# Minibinder mutations against a DUF1893 protein

The target is a DUF1893 domain-containing protein from Bacillota. Its site combines strands bearing aromatic and aliphatic side chains, a helical stretch near the N-terminus, and loops rich in charged residues.

Target sequence: MDRKYKLLQDEKLSCIIYKKEQVYTAKTSGIKPIMEFLEEGILENAFVVDKVIGKAAAMLMVYGQVKEIYTPLISTPALSLLQQNNIPVTYEKEVPYIINRKKDGMCIMEKAVLNCNNVKEAYHILKEKLEHLS

The binder is a 65-residue minibinder with three helices.

Starting sequence: NPYPLSEEEMERVYEILEEEARELLSPEQAERALAFIEGAILLGPEDEEEALRIGRKIIRNIKAR

All structures and effects on binding described here come from computation, and none is measured in an experiment. Each variant is built on and compared with the reference, the best design up to that point. Mutations always refer to the binder.

## Variant 1

Q: What does p.Glu7Asp + p.Ala40Glu do to the starting design?

A: Predicted binding is far weaker, and the pair is dropped. In the reference, binder Glu7 (helix 1) rests against target Leu8, and binder Ala40 (helix 2) against target Tyr70. The variant cannot be placed reliably. A larger, charged side chain beside the aromatic ring may be costly, but neither mutation is tested alone.

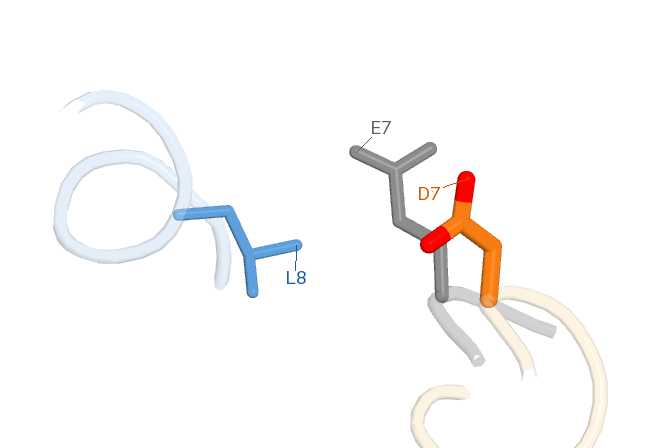
p.Glu7Asp is overlaid on the reference pose near target Leu8, with the old side chain gray, the new one orange and the target blue. These views use one predicted model apiece and draw its polar contacts as dashes; the discussion ignores those that don't recur across predictions.

## Variant 2

Q: How does p.Phe36Asn, in helix 2, fare?

A: The variant is much less likely to bind, by the model. Binder Phe36 lies across target Phe47, Val49, Glu68, Ile69 and Tyr70, and with asparagine no dependable complex emerges. A small polar amide probably covers this largely nonpolar strand surface poorly.

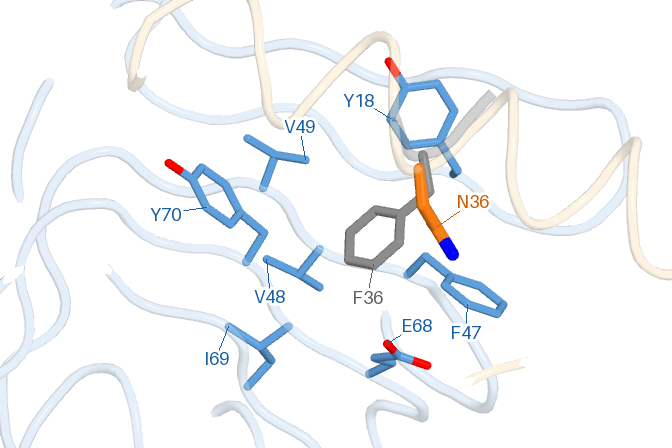
p.Phe36Asn is superimposed on the reference pose, with target residues including Phe47, Val49 and Tyr70.

## Variant 3

Q: What about p.Phe36Trp at the same position?

A: It underperforms badly in silico, so the starting design remains the reference. The model finds no trustworthy arrangement to replace the phenylalanine's contacts around target Phe47 and Tyr70. Tryptophan is also aromatic, which suggests that the patch limits size or shape as well as polarity.

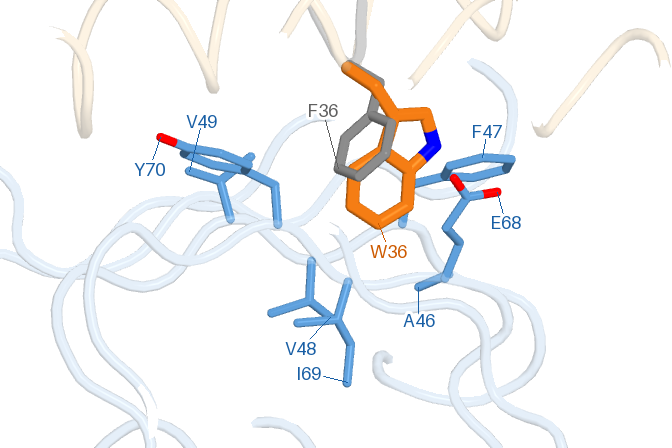
p.Phe36Trp is laid onto the reference pose beside target Phe47, Val49, Glu68 and Tyr70.

## Variant 4

Q: What follows from p.Glu38Ala + p.Glu50Arg, in helices 2 and 3?

A: The pair is computed to be strongly unfavorable and is discarded. Binder Glu38 leans on target Lys4 and Leu7, while binder Glu50 sits near the like charge of target Glu92. Arginine could in principle relieve that repulsion, but the variant has no reliable binding mode. Lost packing at position 38 is one possible cause, though the two effects cannot be separated.

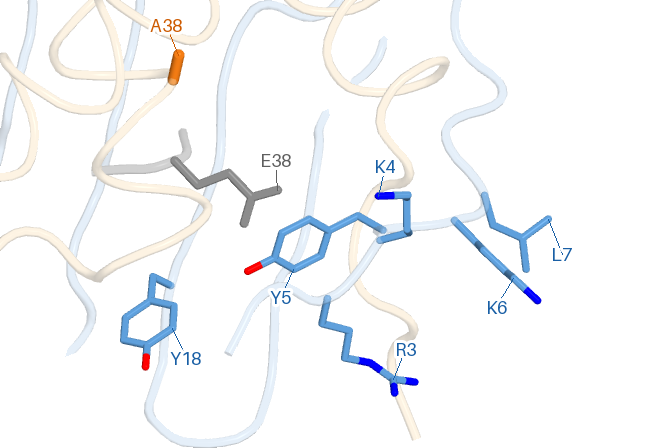
p.Glu38Ala is shown with target residues including Lys4, Tyr5, Leu7 and Tyr18.

## Variant 5

Q: How does the model respond to p.Ala40Val in helix 2?

A: The variant is predicted to bind much more weakly, and alanine stays. Valine touches target Tyr70 just as alanine does, so the contacts do not explain the loss. Its branched side chain may need too much room, or suit the helix less well.

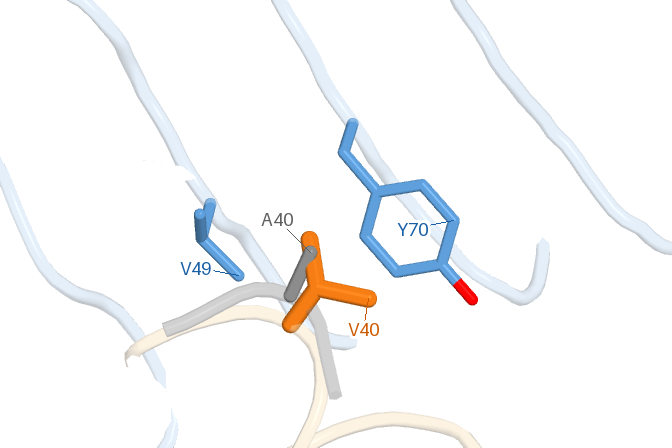
p.Ala40Val appears next to target Val49 and Tyr70.

## Variant 6

Q: What is the effect of p.Leu42Phe, farther along helix 2?

A: Predicted binding is much weaker, and the mutation is set aside. Binder Leu42 meets target Leu7, whereas phenylalanine also reaches target Leu8 and Leu13. Binder Lys57 gains a hydrogen bond to the backbone of target Tyr91, and binder Glu50 is no longer close to target Glu92. These changes look helpful and leave the result unexplained.

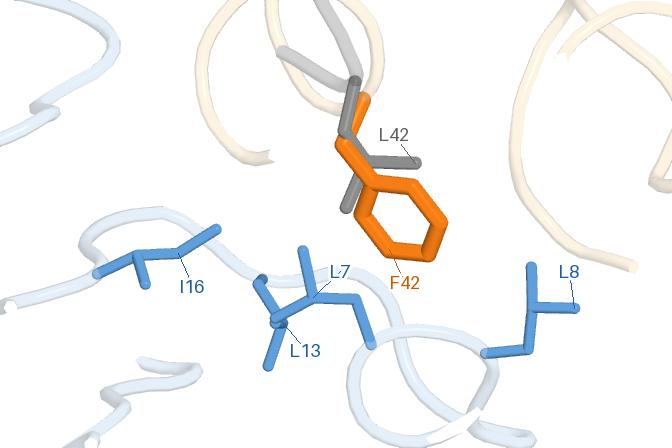
p.Leu42Phe is drawn among target Leu7, Leu8, Leu13 and Ile16.

## Variant 7

Q: What does p.Met10Leu do in helix 1?

A: This variant is predicted to bind more tightly and becomes the reference. Methionine only grazes target Leu8, while leucine settles against it, plausibly making a better nonpolar fit. Binder Lys57 also gains the hydrogen bond to the target Tyr91 backbone, although variant 6 shows that this bond does not guarantee an improvement.

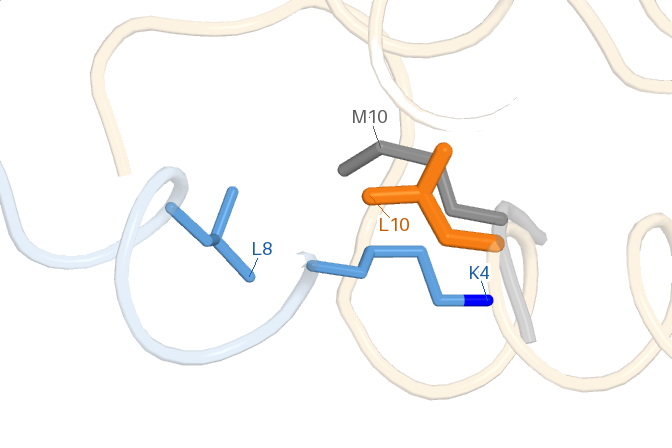
p.Met10Leu is shown with target Lys4 and Leu8.

## Variant 8

Q: With Leu10 in place, how does p.Ala40Trp + p.Ile62Val compare?

A: It greatly underperforms in silico and is dropped. Tryptophan keeps the contact with target Tyr70, while valine in helix 3 loses isoleucine's marginal touch on target Glu68. Binder Leu42 and Leu43 pick up packing, but binder Tyr3 loses its hydrogen bond to the target Leu13 backbone. Bulk at position 40 may shift the binder, though the pair does not isolate that effect.

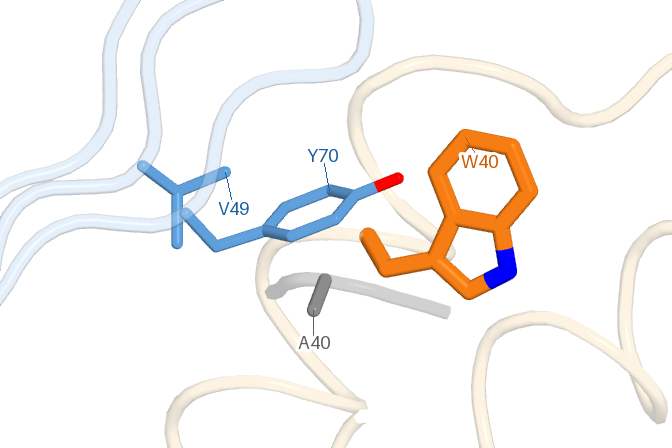
p.Ala40Trp is pictured beside target Val49 and Tyr70.

## Variant 9

Q: What happens with p.Ile54Glu in helix 3?

A: The model makes this variant far less likely to bind, so isoleucine stays. Binder Ile54 lies against target Tyr70 and Glu92, and the variant's placement is uncertain. Glutamate would trade nonpolar packing for a negative charge next to another, a likely source of the penalty.

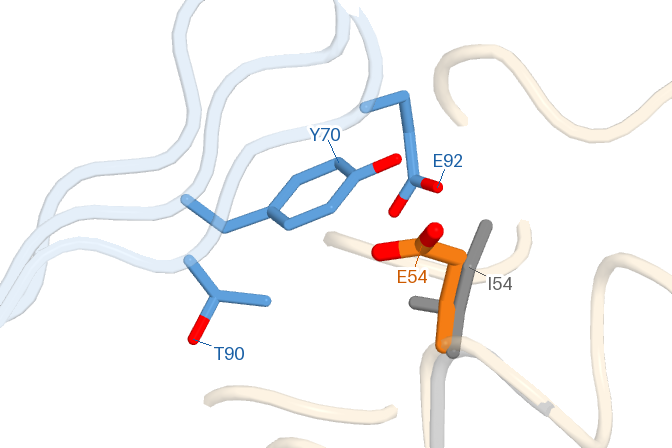
p.Ile54Glu is overlaid on the reference pose with target Tyr70, Thr90 and Glu92.

## Variant 10

Q: How does p.Glu7Met + p.Glu11Tyr, both in helix 1, turn out?

A: It is computed to be highly unfavorable and is not kept. Binder Glu7 and Glu11 contact target Leu8 and Tyr5, respectively. More hydrophobic replacements might seem to suit those partners, yet no convincing complex results, leaving both the cause and the responsible mutation unknown.

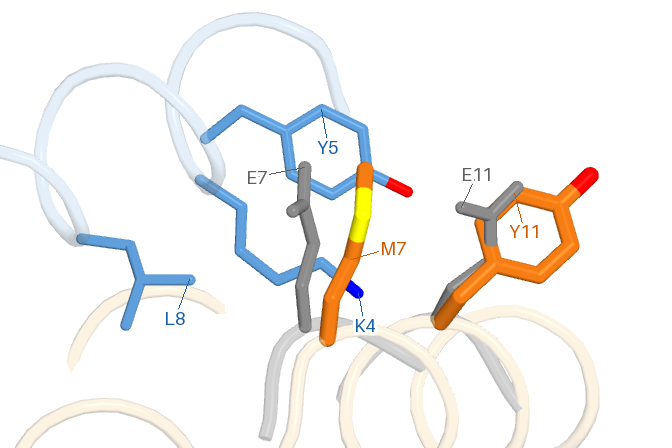
p.Glu7Met + p.Glu11Tyr is placed on the reference pose near target Lys4, Tyr5 and Leu8.

## Variant 11

Q: What comes of p.Phe36Leu + p.Arg65Leu, in helix 2 and at the C-terminus?

A: Predicted binding is stronger, and both mutations join Leu10 in the reference. Binder Leu36 retains target Phe47, Glu68 and Ile69 but gives up Val49 and Tyr70. Binder Leu65 still touches target Pro88, shedding arginine's salt bridge to target Glu68 and its proximity to the positive target Lys67.

Elsewhere, binder Arg32 now pairs with target Glu68, and binder Ala35 and Glu38 gain packing on target Phe47 and Tyr18, respectively. Binder Tyr3 loses a hydrogen bond to the target Glu11 backbone. Helix 2 may be seated better, but neither mutation can take the credit alone.

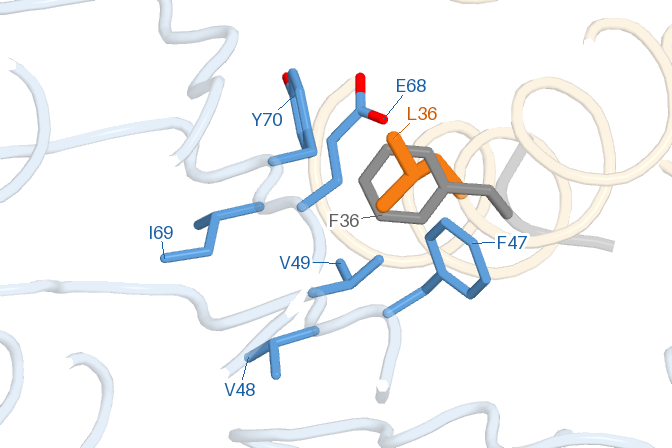
p.Phe36Leu is shown against target Phe47, Val49, Glu68, Ile69 and Tyr70.

## Variant 12

Q: How does p.Ile58Thr in helix 3 affect the design?

A: The variant is predicted to bind far more weakly and is discarded. Binder Ile58 spans target Tyr70 and Thr90, while the threonine version cannot be positioned with confidence. Threonine keeps the branching but is smaller and more polar, so it probably covers the tyrosine ring less well.

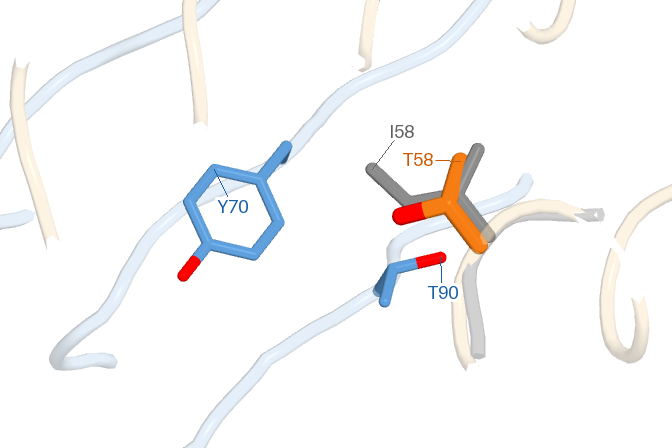
p.Ile58Thr appears with target Tyr70 and Thr90.

## Variant 13

Q: What does p.Asn1Met do in the N-terminal loop?

A: It underperforms in silico, and asparagine is retained. A glancing contact with target Leu8 gives way to an equally faint one with target Gln9, and binder Tyr3 regains its hydrogen bond to the target Glu11 backbone. Nothing in these contacts accounts for the decline.

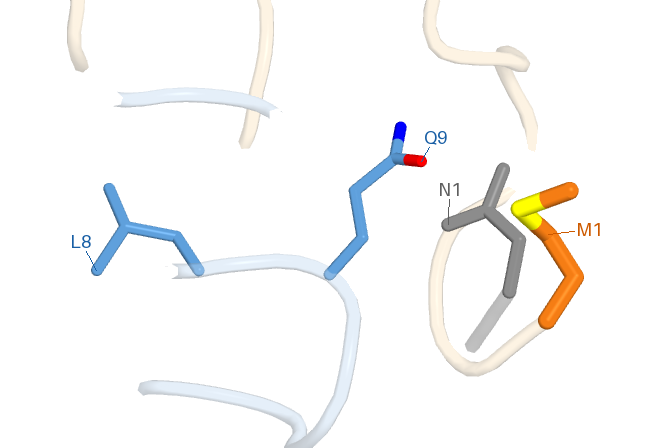
p.Asn1Met is drawn near target Leu8 and Gln9.

## Variant 14

Q: What is the result of p.Ala40Gly?

A: Binding is much less likely, by the model, and the reference stands. Glycine removes the methyl group that meets target Tyr70, and no reliable pose remains. It may also loosen helix 2. Together with the larger replacements, this suggests that position 40 needs a small side chain that supports a helix.

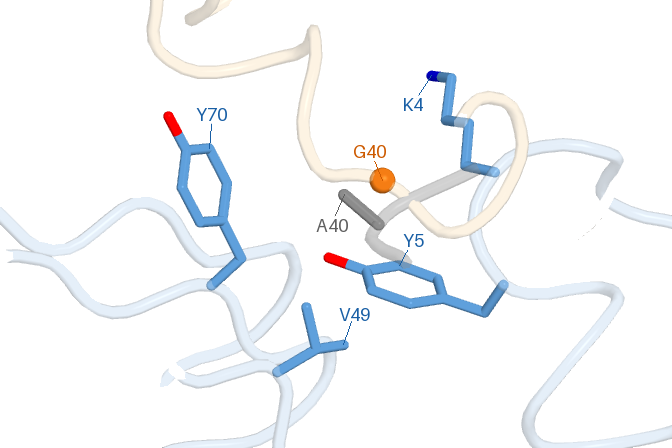
p.Ala40Gly is shown with target Lys4, Tyr5, Val49 and Tyr70.

## Variant 15

Q: How does p.Arg32His, in helix 2, compare with the reference?

A: It outperforms the reference in silico and is carried forward. Arginine lies against target Phe47 and forms a salt bridge with target Glu68, whereas histidine keeps only the Phe47 contact. A compact ring may suit that aromatic neighbor, and less positive charge near target Lys67 may help, but the contacts alone do not explain the gain.

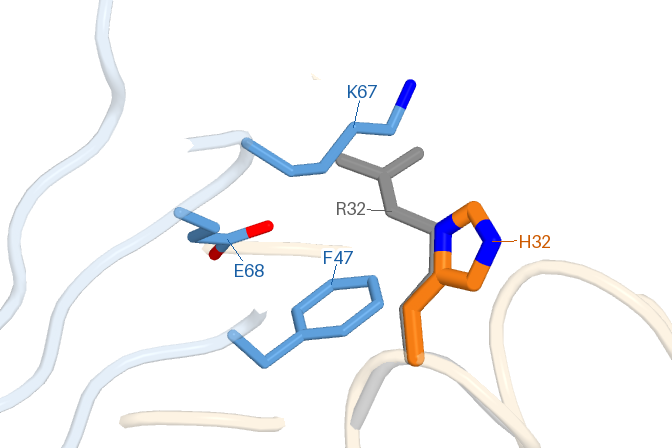
p.Arg32His is pictured with target Phe47, Lys67 and Glu68.

## Variant 16

Q: What happens when p.Leu42Phe is tried on this newer reference?

A: Predicted binding is weaker, so leucine stays. Binder Leu42 now rests on target Tyr5. Phenylalanine instead meets target Leu8 and Gln9, while binder Tyr14 gains a contact with target Met1. Losses in two backgrounds suggest that the rigid ring fits here less well than leucine.

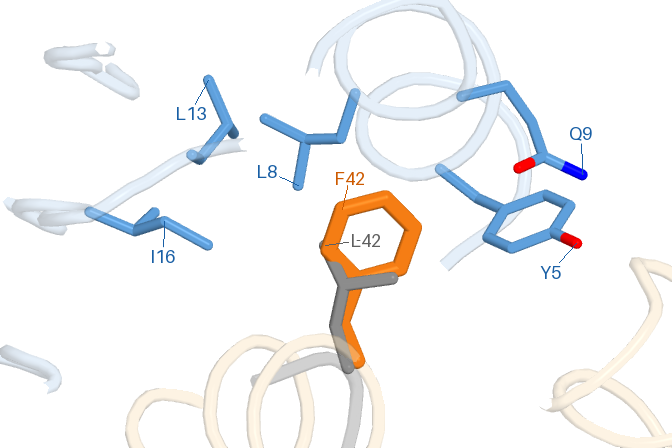
p.Leu42Phe appears among target Tyr5, Leu8, Gln9, Leu13 and Ile16.

## Variant 17

Q: What is the effect of p.Tyr14Arg + p.Leu65Met?

A: The combination is computed to be unfavorable and is left behind. In helix 1, binder Tyr14 lies along target Lys4, whereas arginine contacts target Met1. At binder position 65, methionine preserves the contact with target Pro88. Replacing a ring with a positive charge near a lysine may be the cost, though neither mutation is isolated.

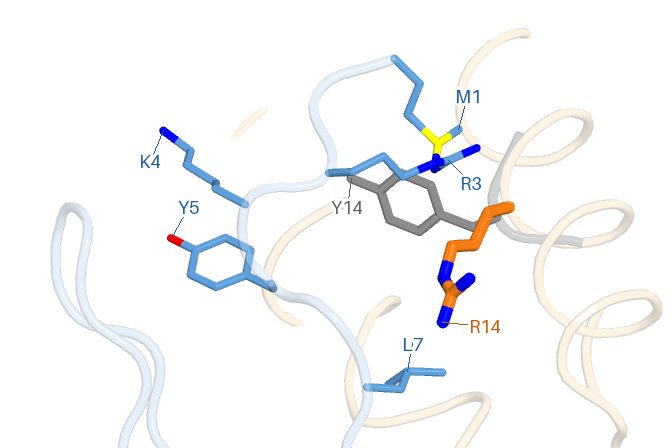
p.Tyr14Arg is shown with target residues including Met1, Arg3 and Lys4.

## Variant 18

Q: How does p.Lys57Arg + p.Ile58Thr fare in helix 3?

A: The variant is predicted to bind much more weakly and is dropped. Binder Lys57 touches target Thr90, hydrogen-bonds to the target Tyr91 backbone and forms a salt bridge with target Glu92. Binder Ile58 covers target Tyr70 and Thr90. The variant has no dependable pose. Given variant 12, p.Ile58Thr could explain the loss by itself, so the effect of arginine remains open.

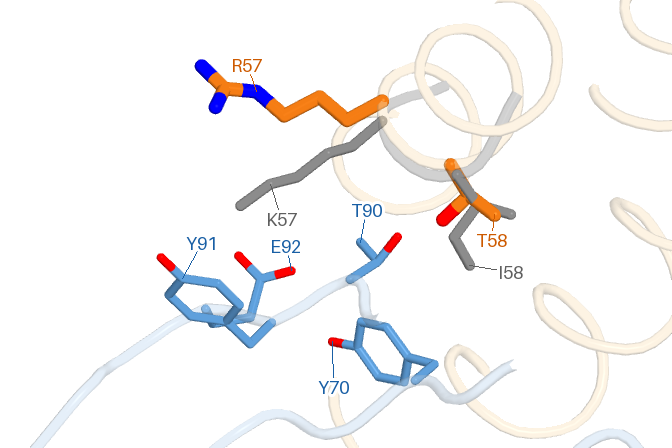
p.Lys57Arg + p.Ile58Thr is superimposed on the reference pose beside target Tyr70, Thr90, Tyr91 and Glu92.

## Variant 19

Q: What does p.Asn61His do, one turn farther along helix 3?

A: Predicted binding is far weaker, and asparagine stays. Binder Asn61 hydrogen-bonds to target Thr90, and with histidine the model cannot settle on a complex. Histidine can form hydrogen bonds too, but its larger ring presumably fails to reproduce the amide's geometry.

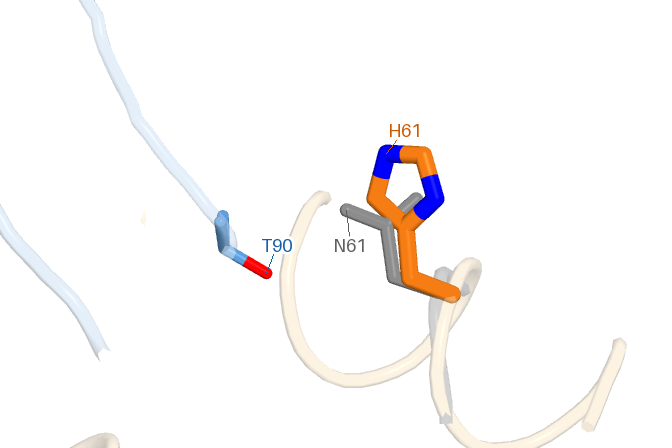
p.Asn61His is laid onto the reference pose next to target Thr90.

## The resulting design

The best design is variant 15, which carries p.Met10Leu + p.Arg32His + p.Phe36Leu + p.Arg65Leu. Its predicted binding is far stronger than that of the starting design, and its interface is modelled with confidence.

Final sequence: NPYPLSEEELERVYEILEEEARELLSPEQAEHALALIEGAILLGPEDEEEALRIGRKIIRNIKAL

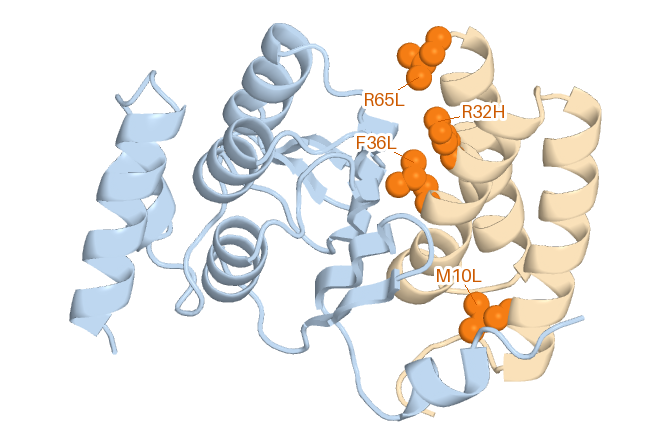
The whole final complex shows the target in pale blue and the binder in pale orange, with side chains that differ from the start as orange spheres.

## What this target wants from a binder

The predictions favor a compact, mostly nonpolar face on binder helix 2. His32, Ala35 and Leu36 gather around target Phe47, binder Ala40 meets target Tyr70, and the binder Gly39 backbone hydrogen-bonds to target Tyr18. Binder Leu43, never varied, covers target Leu13, Ile16, Val49 and Lys51.

On helix 3, they favor nonpolar Ile54 and Ile58 against target Tyr70, and the Asn61 amide at target Thr90. Binder Arg53 and Lys57 supply positive partners for target Glu92, while the terminal Leu65 rests on target Pro88. Near the target's N-terminus, leucine is preferred at binder positions 10 and 42, both finally contacting target Tyr5, with binder Tyr14 alongside target Lys4.

The model disfavors enlarging or removing the side chain at binder position 40, asparagine or tryptophan at 36, phenylalanine at 42, glutamate at 54, threonine at 58 and histidine at 61. Side-chain fit appears to matter more than added contacts, since a variant can gain packing and underperform in silico, or lose a salt bridge and be predicted to bind more tightly.